The target is Inh, a protease inhibitor from an unclassified Variovorax bacterium; the sequence used here may be a single domain of it.

Target sequence: MNRMPMLCLIAFTALNCDAQTEALDGAWVAKWNAPNGTGREAKVAIKGEQGTWKMATSRMNREDPCNGNPIPFDVSKSDEGVAFAMSPSKGMAGCGQDYTLKMKKVDDKTMEGSFRDGRTFTVTRQ

Starting binder, a nanobody (VHH) of 114 residues: QVQLVESGGGLVQVGGSLRLSCVVSGSIFRFGGVGWYRQAPGKRREMVADISTSGSTNYAGSVKGRFTISRDNAKKTSYLQMNNVKPEDTGVYYCRLDLFHDYWGQGTQVTVSS

Predicted complex (target, then binder):
Amino acid sequence: MNRMPMLCLIAFTALNCDAQTEALDGAWVAKWNAPNGTGREAKVAIKGEQGTWKMATSRMNREDPCNGNPIPFDVSKSDEGVAFAMSPSKGMAGCGQDYTLKMKKVDDKTMEGSFRDGRTFTVTRQ
Amino acid sequence: QVQLVESGGGLVQVGGSLRLSCVVSGSIFRFGGVGWYRQAPGKRREMVADISTSGSTNYAGSVKGRFTISRDNAKKTSYLQMNNVKPEDTGVYYCRLDLFHDYWGQGTQVTVSS
Repeated sequence: MNRMPMLCLIAFTALNCDAQTEALDGAWVAKWNAPNGTGREAKVAIKGEQGTWKMATSRMNREDPCNGNPIPFDVSKSDEGVAFAMSPSKGMAGCGQDYTLKMKKVDDKTMEGSFRDGRTFTVTRQ
Repeated sequence: QVQLVESGGGLVQVGGSLRLSCVVSGSIFRFGGVGWYRQAPGKRREMVADISTSGSTNYAGSVKGRFTISRDNAKKTSYLQMNNVKPEDTGVYYCRLDLFHDYWGQGTQVTVSS
């Protein structure tokens, strides 16, 4: 009967990797305000180091090529916080250039960040 | 690269009129609503007017009845007609293309003098 040290080592290493990988997994909702005060939201799904951002339609963005389609992103974590490396160029034609959203965890269910223009957004676990 | 360029700003006397233009250098103009915003010294940037791709408009209460927003899709241009201007209309006026991406112009100064 083979010794369990290889299985225990693999299981121990896998446990540590799983805990780190699954910290952000799940469904989230991003919320912010447009400059005119109108509420905006996006459905966010994260699995591992990848996710999607699906923006809800509004009166002003109905014909936006990014509208209603999932925008893929890569997730990275550091001591500074969480980053979504957004790839709209991979999601749909005409949805513009890639960019990064930076945020910090506020608690287990909430992350907060700011767009380039200073407007804040929240990302809340569902 | 998409650029928004405002023009038509300058000095105008109280009660006068001024027409601002925002020209967009890209075909994405037709996809987004246009907003005009202004920032007075020491104040936060505030919405003035917006117009959707279908032509529906909204105005801030302080400018309603005096300002008119319009758009010309063929020229990729939005206009802000400012009539009966007041000292409180002084500020830098910015146009914004309201899309997923944040597209702003550099601004044009409007100064209302007595």

The site combines target strands bearing Arg40, Met55, Tyr99 and Arg119, loops that include Pro35, Asn36, Arg59, Met60, Glu63, Asp64 and Asp117, and a short helix from Pro65 to Asn67. Residues are numbered sequentially along each chain, without an antibody numbering scheme. Every structure here is modelled, and every verdict on binding comes from a prediction about the interface, not a measurement. The starting nanobody is the first running best, although it cannot be placed on the target with confidence.

## Candidate 1: position 98

The first mutation is aspartate 98 to glutamate, in the binder's CDR3. Without a reliable starting pose, the aspartate has no contacts to describe. The candidate outperforms the start in silico and becomes the running best. Glu98 forms a salt bridge with target Arg40 and rests against Met60. One extra methylene probably lets the same negative charge reach a partner.

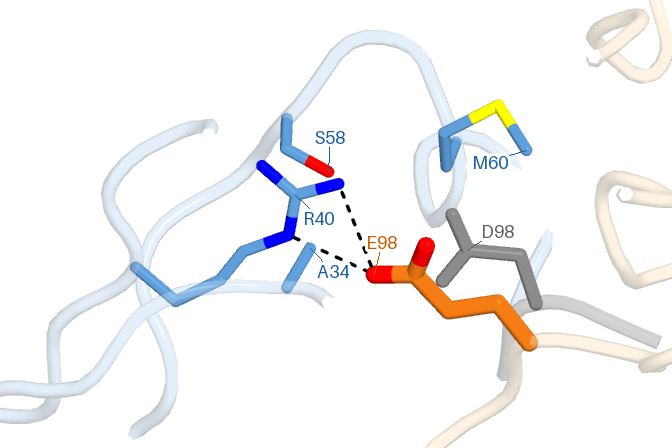
Aspartate 98 (gray) to glutamate (orange), with target Ala34, Arg40, Ser58 and Met60 in blue. The close-ups each come from a single predicted structure, whose polar contacts are dashed; the text counts only contacts that most of the models share.

## Candidate 2: position 31

In CDR1, phenylalanine 31 to lysine replaces a ring lying against target Glu63 and Pro65. This underperforms the running best in silico and is dropped. The pose becomes uncertain. Lysine might seem a natural partner for glutamate, but the ring's flat surface against proline may matter more.

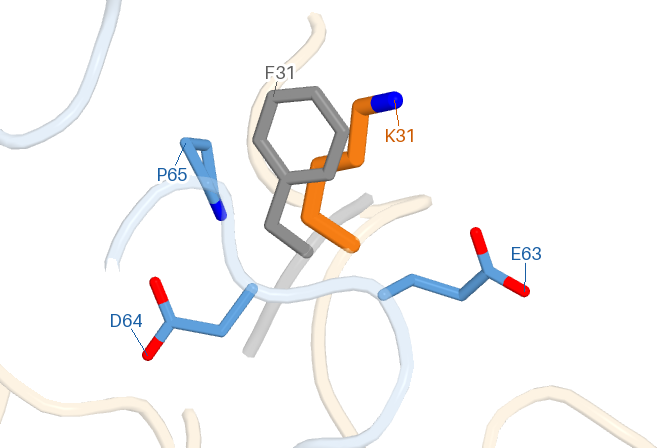
Phenylalanine 31 to lysine, beside target Glu63, Asp64 and Pro65.

## Candidate 3: positions 100 and 101

Two CDR3 mutations come together: phenylalanine 100 to glutamine and histidine 101 to isoleucine. Phe100 contacts target Met55, Cys66, Ile71 and Tyr99, and its backbone hydrogen-bonds to Asp64; His101 only grazes that tyrosine. In silico, the pair outperforms the running best, and both are carried forward.

Gln100 keeps the backbone bond and the Cys66 contact and adds a hydrogen bond to target Asn67, while Ile101 settles against target Tyr99. Two like-charge pairings also disappear: binder Arg96 with target Arg119, and binder Asp102 with target Asp117. Any of these changes could help, so neither mutation earns the credit alone.

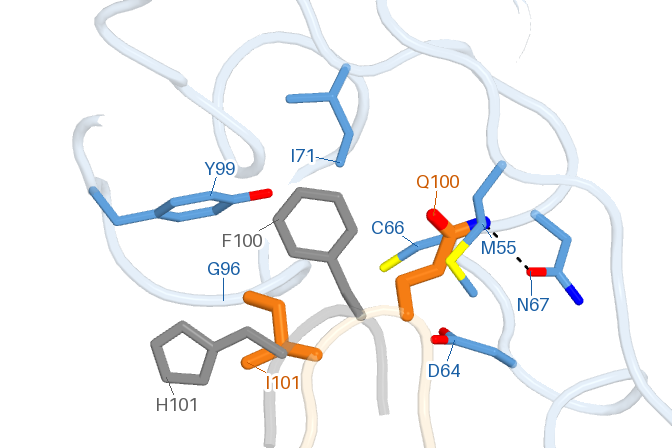
Phenylalanine 100 to glutamine and histidine 101 to isoleucine, among target Met55, Asp64, Cys66, Asn67, Ile71 and Tyr99.

## Candidate 4: positions 51 and 99

Isoleucine 51 to phenylalanine, in CDR2, accompanies leucine 99 to phenylalanine, in CDR3. The isoleucine brushes target Arg59 and Met60, and the leucine leans on Asp64. The combination underperforms by a wide margin in silico and is discarded. No dependable pose emerges; either ring, or both, may be too bulky.

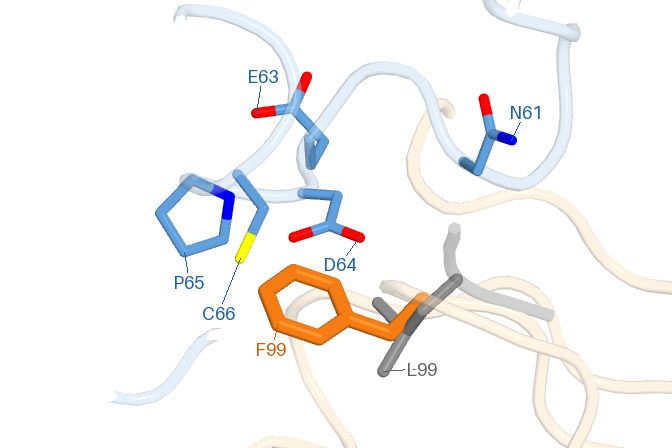
Leucine 99 to phenylalanine, laid onto the earlier pose near target Asn61, Glu63 and Asp64.

## Candidate 5: position 52

Serine 52 to tyrosine enlarges a CDR2 residue that sits against target Arg59. In silico it badly underperforms, so serine stays. Tyr52 touches both Arg59 and Met60, and binder Phe31 and Gln100 gain contacts. However, binder Asp50 loses its salt bridge to Arg59, Ser56 its backbone hydrogen bond to Arg59, and Thr53 its contact with target Glu63. The ring seems to disturb a polar network worth more than the added packing.

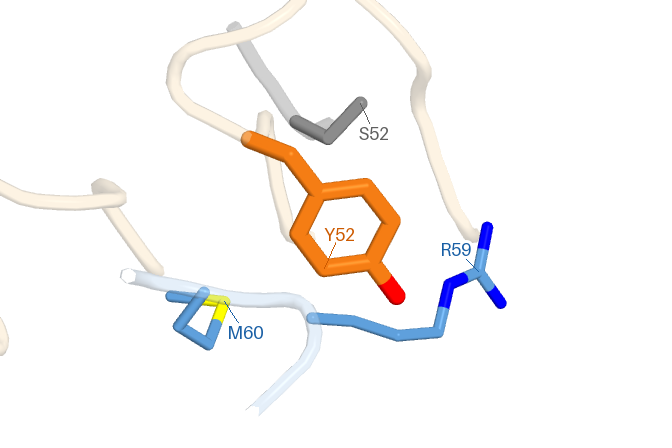
Serine 52 to tyrosine, next to target Arg59 and Met60.

## Candidate 6: position 31

Phenylalanine 31 to arginine again changes the ring that covers target Glu63 and Pro65. The running best is retained, as this candidate underperforms it in silico. Arg31 contacts target Asp64, Pro65 and Cys66 and hydrogen-bonds to the Gly94 backbone, but forms no salt bridge. Binder Tyr37 and Thr53 lose packing contacts. As with lysine, a flexible cation appears a poor substitute for the ring.

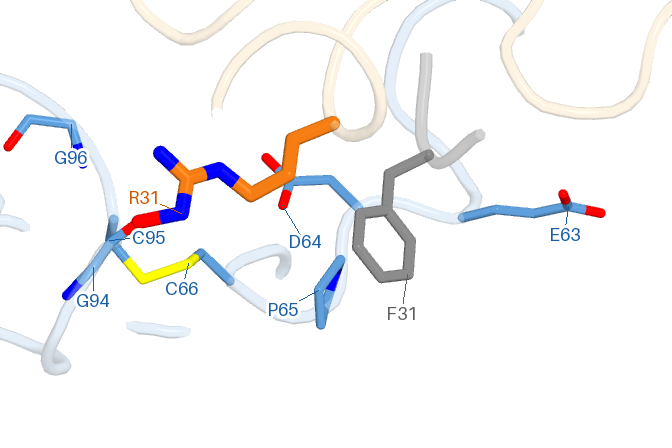
Phenylalanine 31 to arginine, with target Glu63 through Cys66 and Gly94 through Gly96.

## Candidate 7: position 51

Isoleucine 51 to valine trims a side chain that only skims target Arg59 and Met60. The candidate performs about the same in silico and is not adopted. Val51 still brushes Met60, and the lost carbon probably contributes little to the interface.

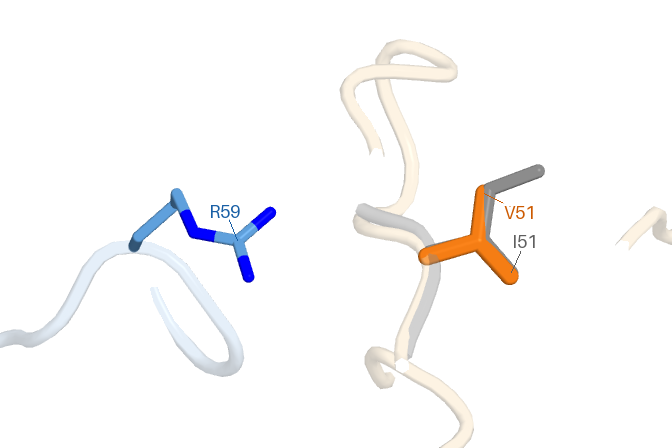
Isoleucine 51 to valine, near target Arg59.

## Candidate 8: position 99

Leucine 99 to alanine shortens the side chain resting on target Asp64. It underperforms in silico, and leucine remains. Ala99 only grazes target Met55 and Asn61. Despite some new contacts elsewhere, the hydrogen bonds from binder Glu98 to target Ser58 and from binder Gln100 to target Asn67 vanish. Leucine's bulk may help seat its CDR3 neighbours.

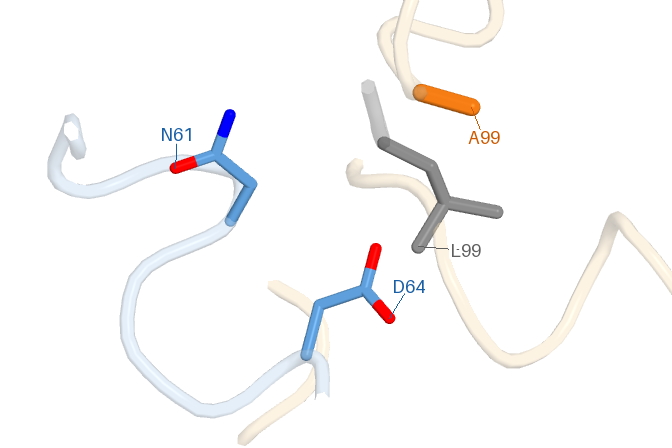
Leucine 99 to alanine, beside target Asn61 and Asp64.

## Candidate 9: position 53

In CDR2, threonine 53 to arginine alters a residue in contact with target Glu63. The result heavily underperforms in silico and is set aside. The model finds no convincing pose, so contacts cannot explain the drop. A nearby acid evidently does not guarantee that a long, basic side chain will fit.

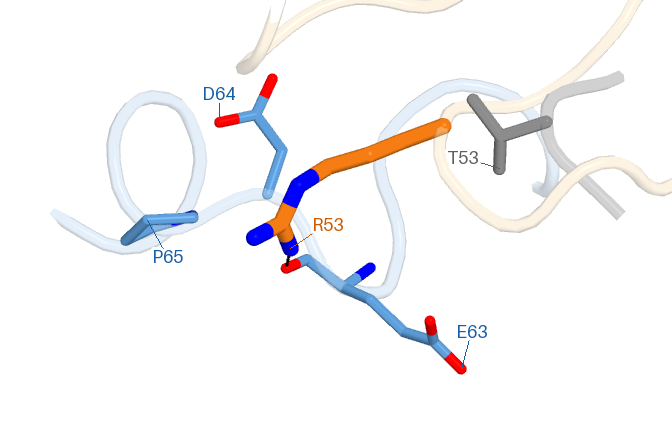
Threonine 53 to arginine, facing target Glu63, Asp64 and Pro65.

## Candidate 10: position 50

Aspartate 50 to glycine removes a CDR2 side chain that forms a salt bridge with target Arg59 and touches Met60. Glycine greatly underperforms in silico, and aspartate is kept. The pose is no longer reliable. Loss of the charge pair is a likely cause, although glycine may also loosen the backbone.

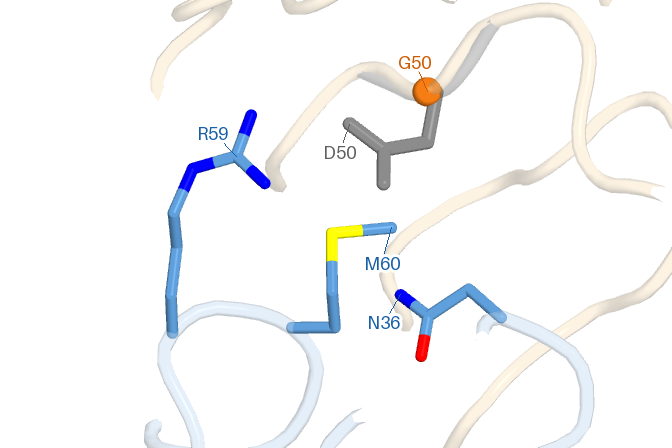
Aspartate 50 to glycine, superimposed on the earlier pose with target Asn36, Arg59 and Met60.

## Candidate 11: positions 52 and 100

Serine 52 to phenylalanine is paired with glutamine 100 to phenylalanine. Ser52 adjoins target Arg59, while Gln100 touches Cys66 and hydrogen-bonds to Asp64 and Asn67. Together they severely underperform in silico, and neither is kept. The binder cannot be placed confidently. Tyrosine's result makes the ring at 52 a suspect, but the two effects cannot be separated.

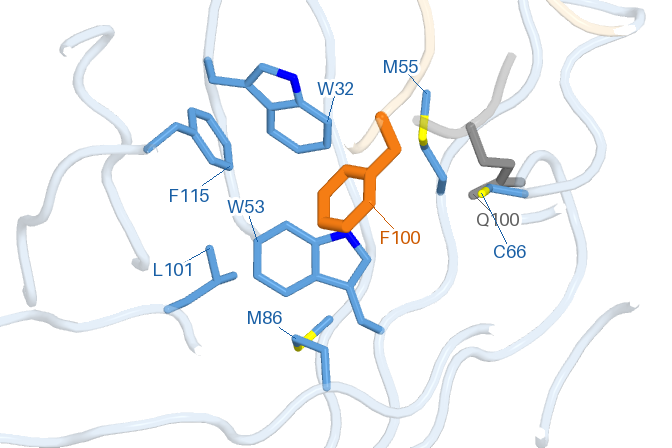
Glutamine 100 to phenylalanine, with target residues including Trp32, Trp53, Met55 and Cys66.

## Candidate 12: position 57

Threonine 57 to histidine changes a CDR2 residue in slight contact with target Arg59. In silico the candidate is roughly level with the running best, which stands. His57 makes the same glancing contact, suggesting a position at the rim with room to spare.

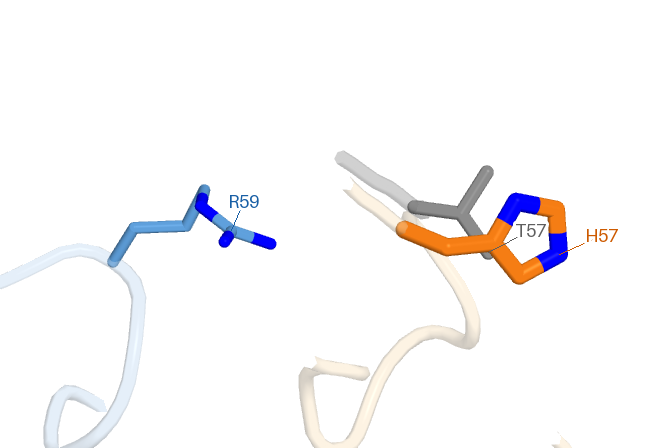
Threonine 57 to histidine, near target Arg59.

## Candidate 13: positions 32 and 52

Glycine 32 to asparagine, in CDR1, comes with serine 52 to arginine. The glycine grazes target Met60, and the serine lies against Arg59. This pair underperforms sharply in silico and is dropped. No trustworthy pose remains. Arg52 would bring bulk and positive charge beside the target's arginine, though replacing a flexible glycine could also hurt.

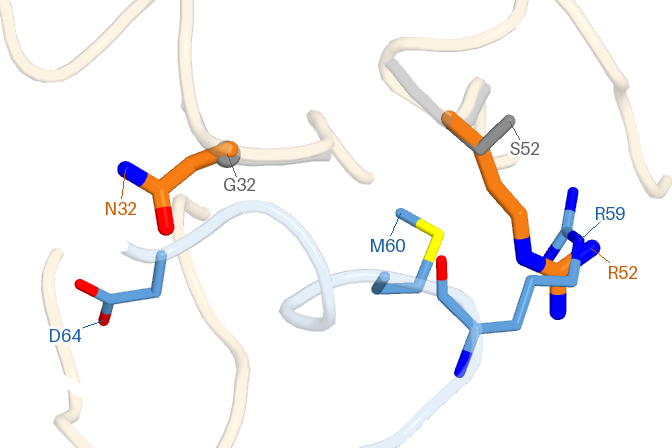
Glycine 32 to asparagine and serine 52 to arginine, laid onto the earlier pose by target Arg59, Met60 and Asp64.

## Candidate 14: position 99

Leucine 99 to serine puts a small polar group where leucine meets target Asp64. The candidate underperforms in silico and goes no further. Ser99 hydrogen-bonds to Asp64, and CDR1 gains contacts, but binder Tyr37 and Met47 lose their packing against target Asn36, as does binder Thr53 against target Glu63. Together with alanine's result, this suggests leucine's bulk is worth more than a hydrogen bond.

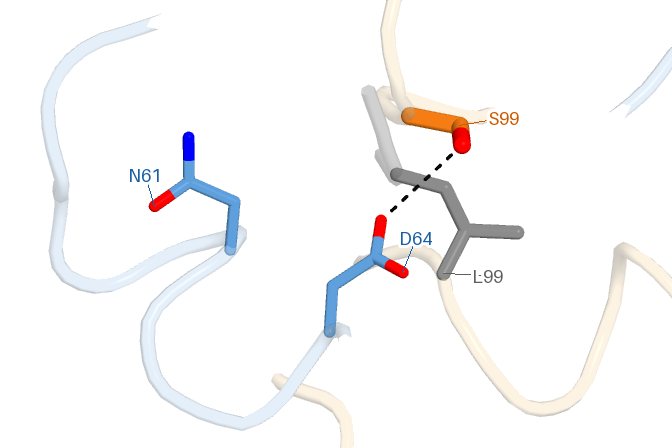
Leucine 99 to serine, beside target Asn61 and Asp64.

## Candidate 15: position 96

At the base of CDR3, arginine 96 to leucine replaces a residue that rests on target Pro35 and lies near the like-charged Arg40. In silico, this far outperforms the running best and takes its place.

Leu96 keeps the proline contact without the positive charge, which probably relieves repulsion while supplying a suitable nonpolar surface. Binder Trp104 gains a hydrogen bond to target Asp117. The improvement comes even though binder Glu98 loses its bond to target Ser58 and binder Asp102 moves close to Asp117 again.

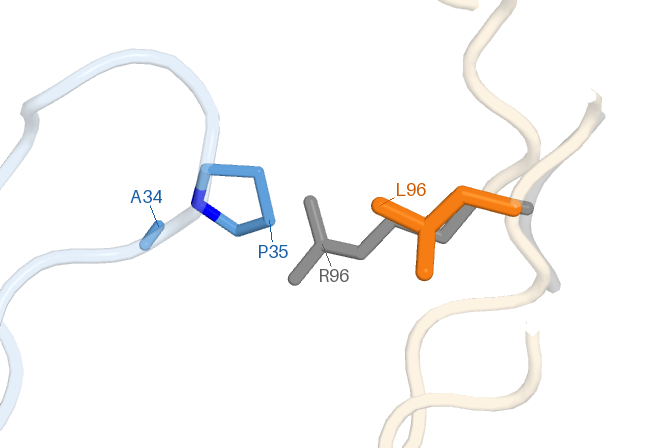
Arginine 96 to leucine, against target Ala34 and Pro35.

## Candidate 16: position 56

Serine 56 to aspartate changes a CDR2 residue that hydrogen-bonds to target Arg59 through both backbone and side chain. Performance in silico is essentially unchanged, and serine stays. Asp56 keeps only the backbone bond and forms no salt bridge, so the main chain may supply the contact that matters.

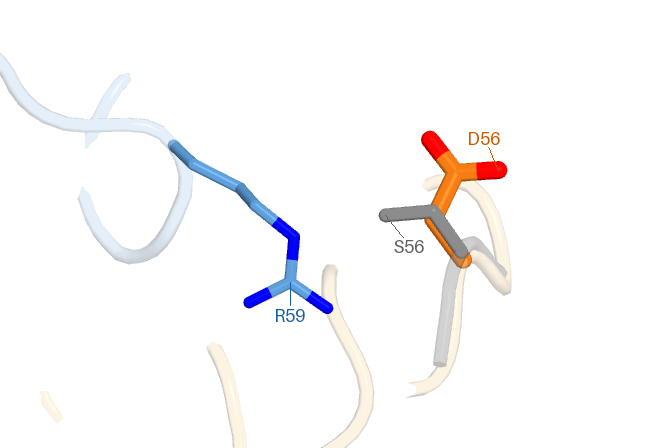
Serine 56 to aspartate, next to target Arg59.

## Candidate 17: position 96

Leucine 96 to aspartate places an acid where leucine lies against target Pro35. It underperforms drastically in silico, leaving leucine in place. Asp96 still touches the proline, but the salt bridge that appears with target Arg40 comes from binder Asp102. Binder Tyr37 loses its hydrogen bond to the target's Asn36 backbone, and binder Met47 its contact with Asn36. Since leucine beats both arginine and aspartate, this spot seems to prefer a nonpolar group to either charge.

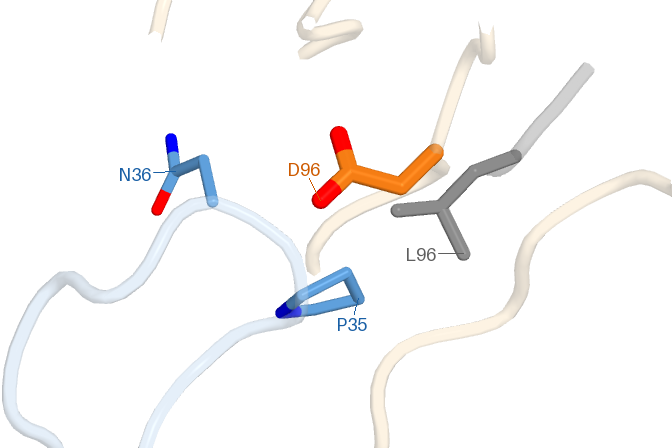
Leucine 96 to aspartate, with target Pro35 and Asn36.

## Candidate 18: position 33

Glycine 33 to arginine alters a CDR1 residue whose backbone hydrogen-bonds to that of target Met60. The candidate strongly underperforms in silico and is not kept. Its pose is unresolved. Such a close approach of main chains probably leaves little room for a large side chain.

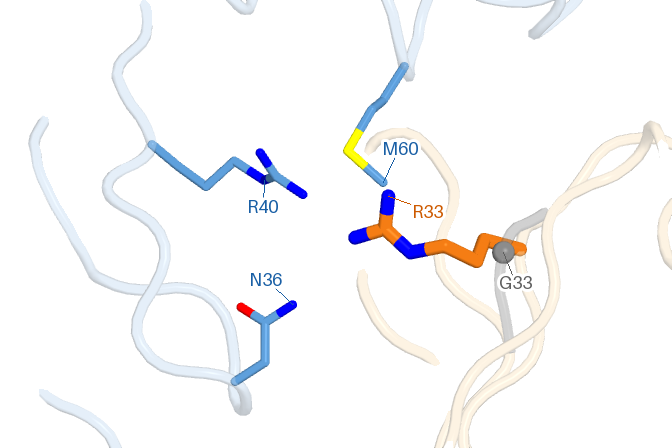
Glycine 33 to arginine, near target Asn36, Arg40 and Met60.

## What the target wants

The best design overall is candidate 15, carrying arginine 96 to leucine, aspartate 98 to glutamate, phenylalanine 100 to glutamine and histidine 101 to isoleucine. It far outperforms the start in silico, and its predicted interface is confident.

Final sequence: QVQLVESGGGLVQVGGSLRLSCVVSGSIFRFGGVGWYRQAPGKRREMVADISTSGSTNYAGSVKGRFTISRDNAKKTSYLQMNNVKPEDTGVYYCLLELQIDYWGQGTQVTVSS

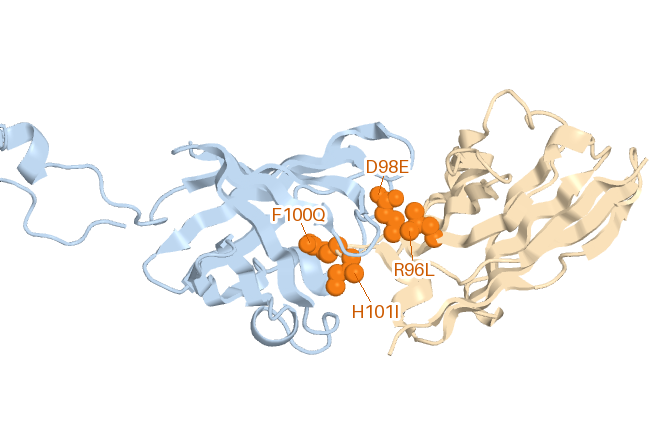
The whole final complex, with the target pale blue, the binder pale orange and the side chains that differ from the start as orange spheres.

In the binder's CDR3, the predictions favor nonpolar Leu96 against target Pro35, acidic Glu98 reaching target Arg40, and leucine's bulk at 99 against target Asp64. Gln100 and Ile101 are supported as a pair, offering a hydrogen bond to target Asn67 and packing against target Tyr99.

In CDR1 and CDR2, they favor keeping aromatic Phe31 on target Pro65, Gly33 close to the target's Met60 backbone, Asp50 paired with target Arg59, and compact residues at 52 and 53. The binder's framework also takes part, with Tyr37, Met47 and Trp104 gathered around target Pro35 and Asn36, though these go untested. Valine at 51, aspartate at 56 and histidine at 57 make little predicted difference.

The predictions argue against either charge at binder position 96, basic residues at 31, 33 and 53, large side chains at 52, small ones at 99, and removal of the acid at 50. On this target, added charge is favored only when the side chain fits and reaches a partner, and new contacts help little if they disturb the existing ones around target Arg59 and Asn36.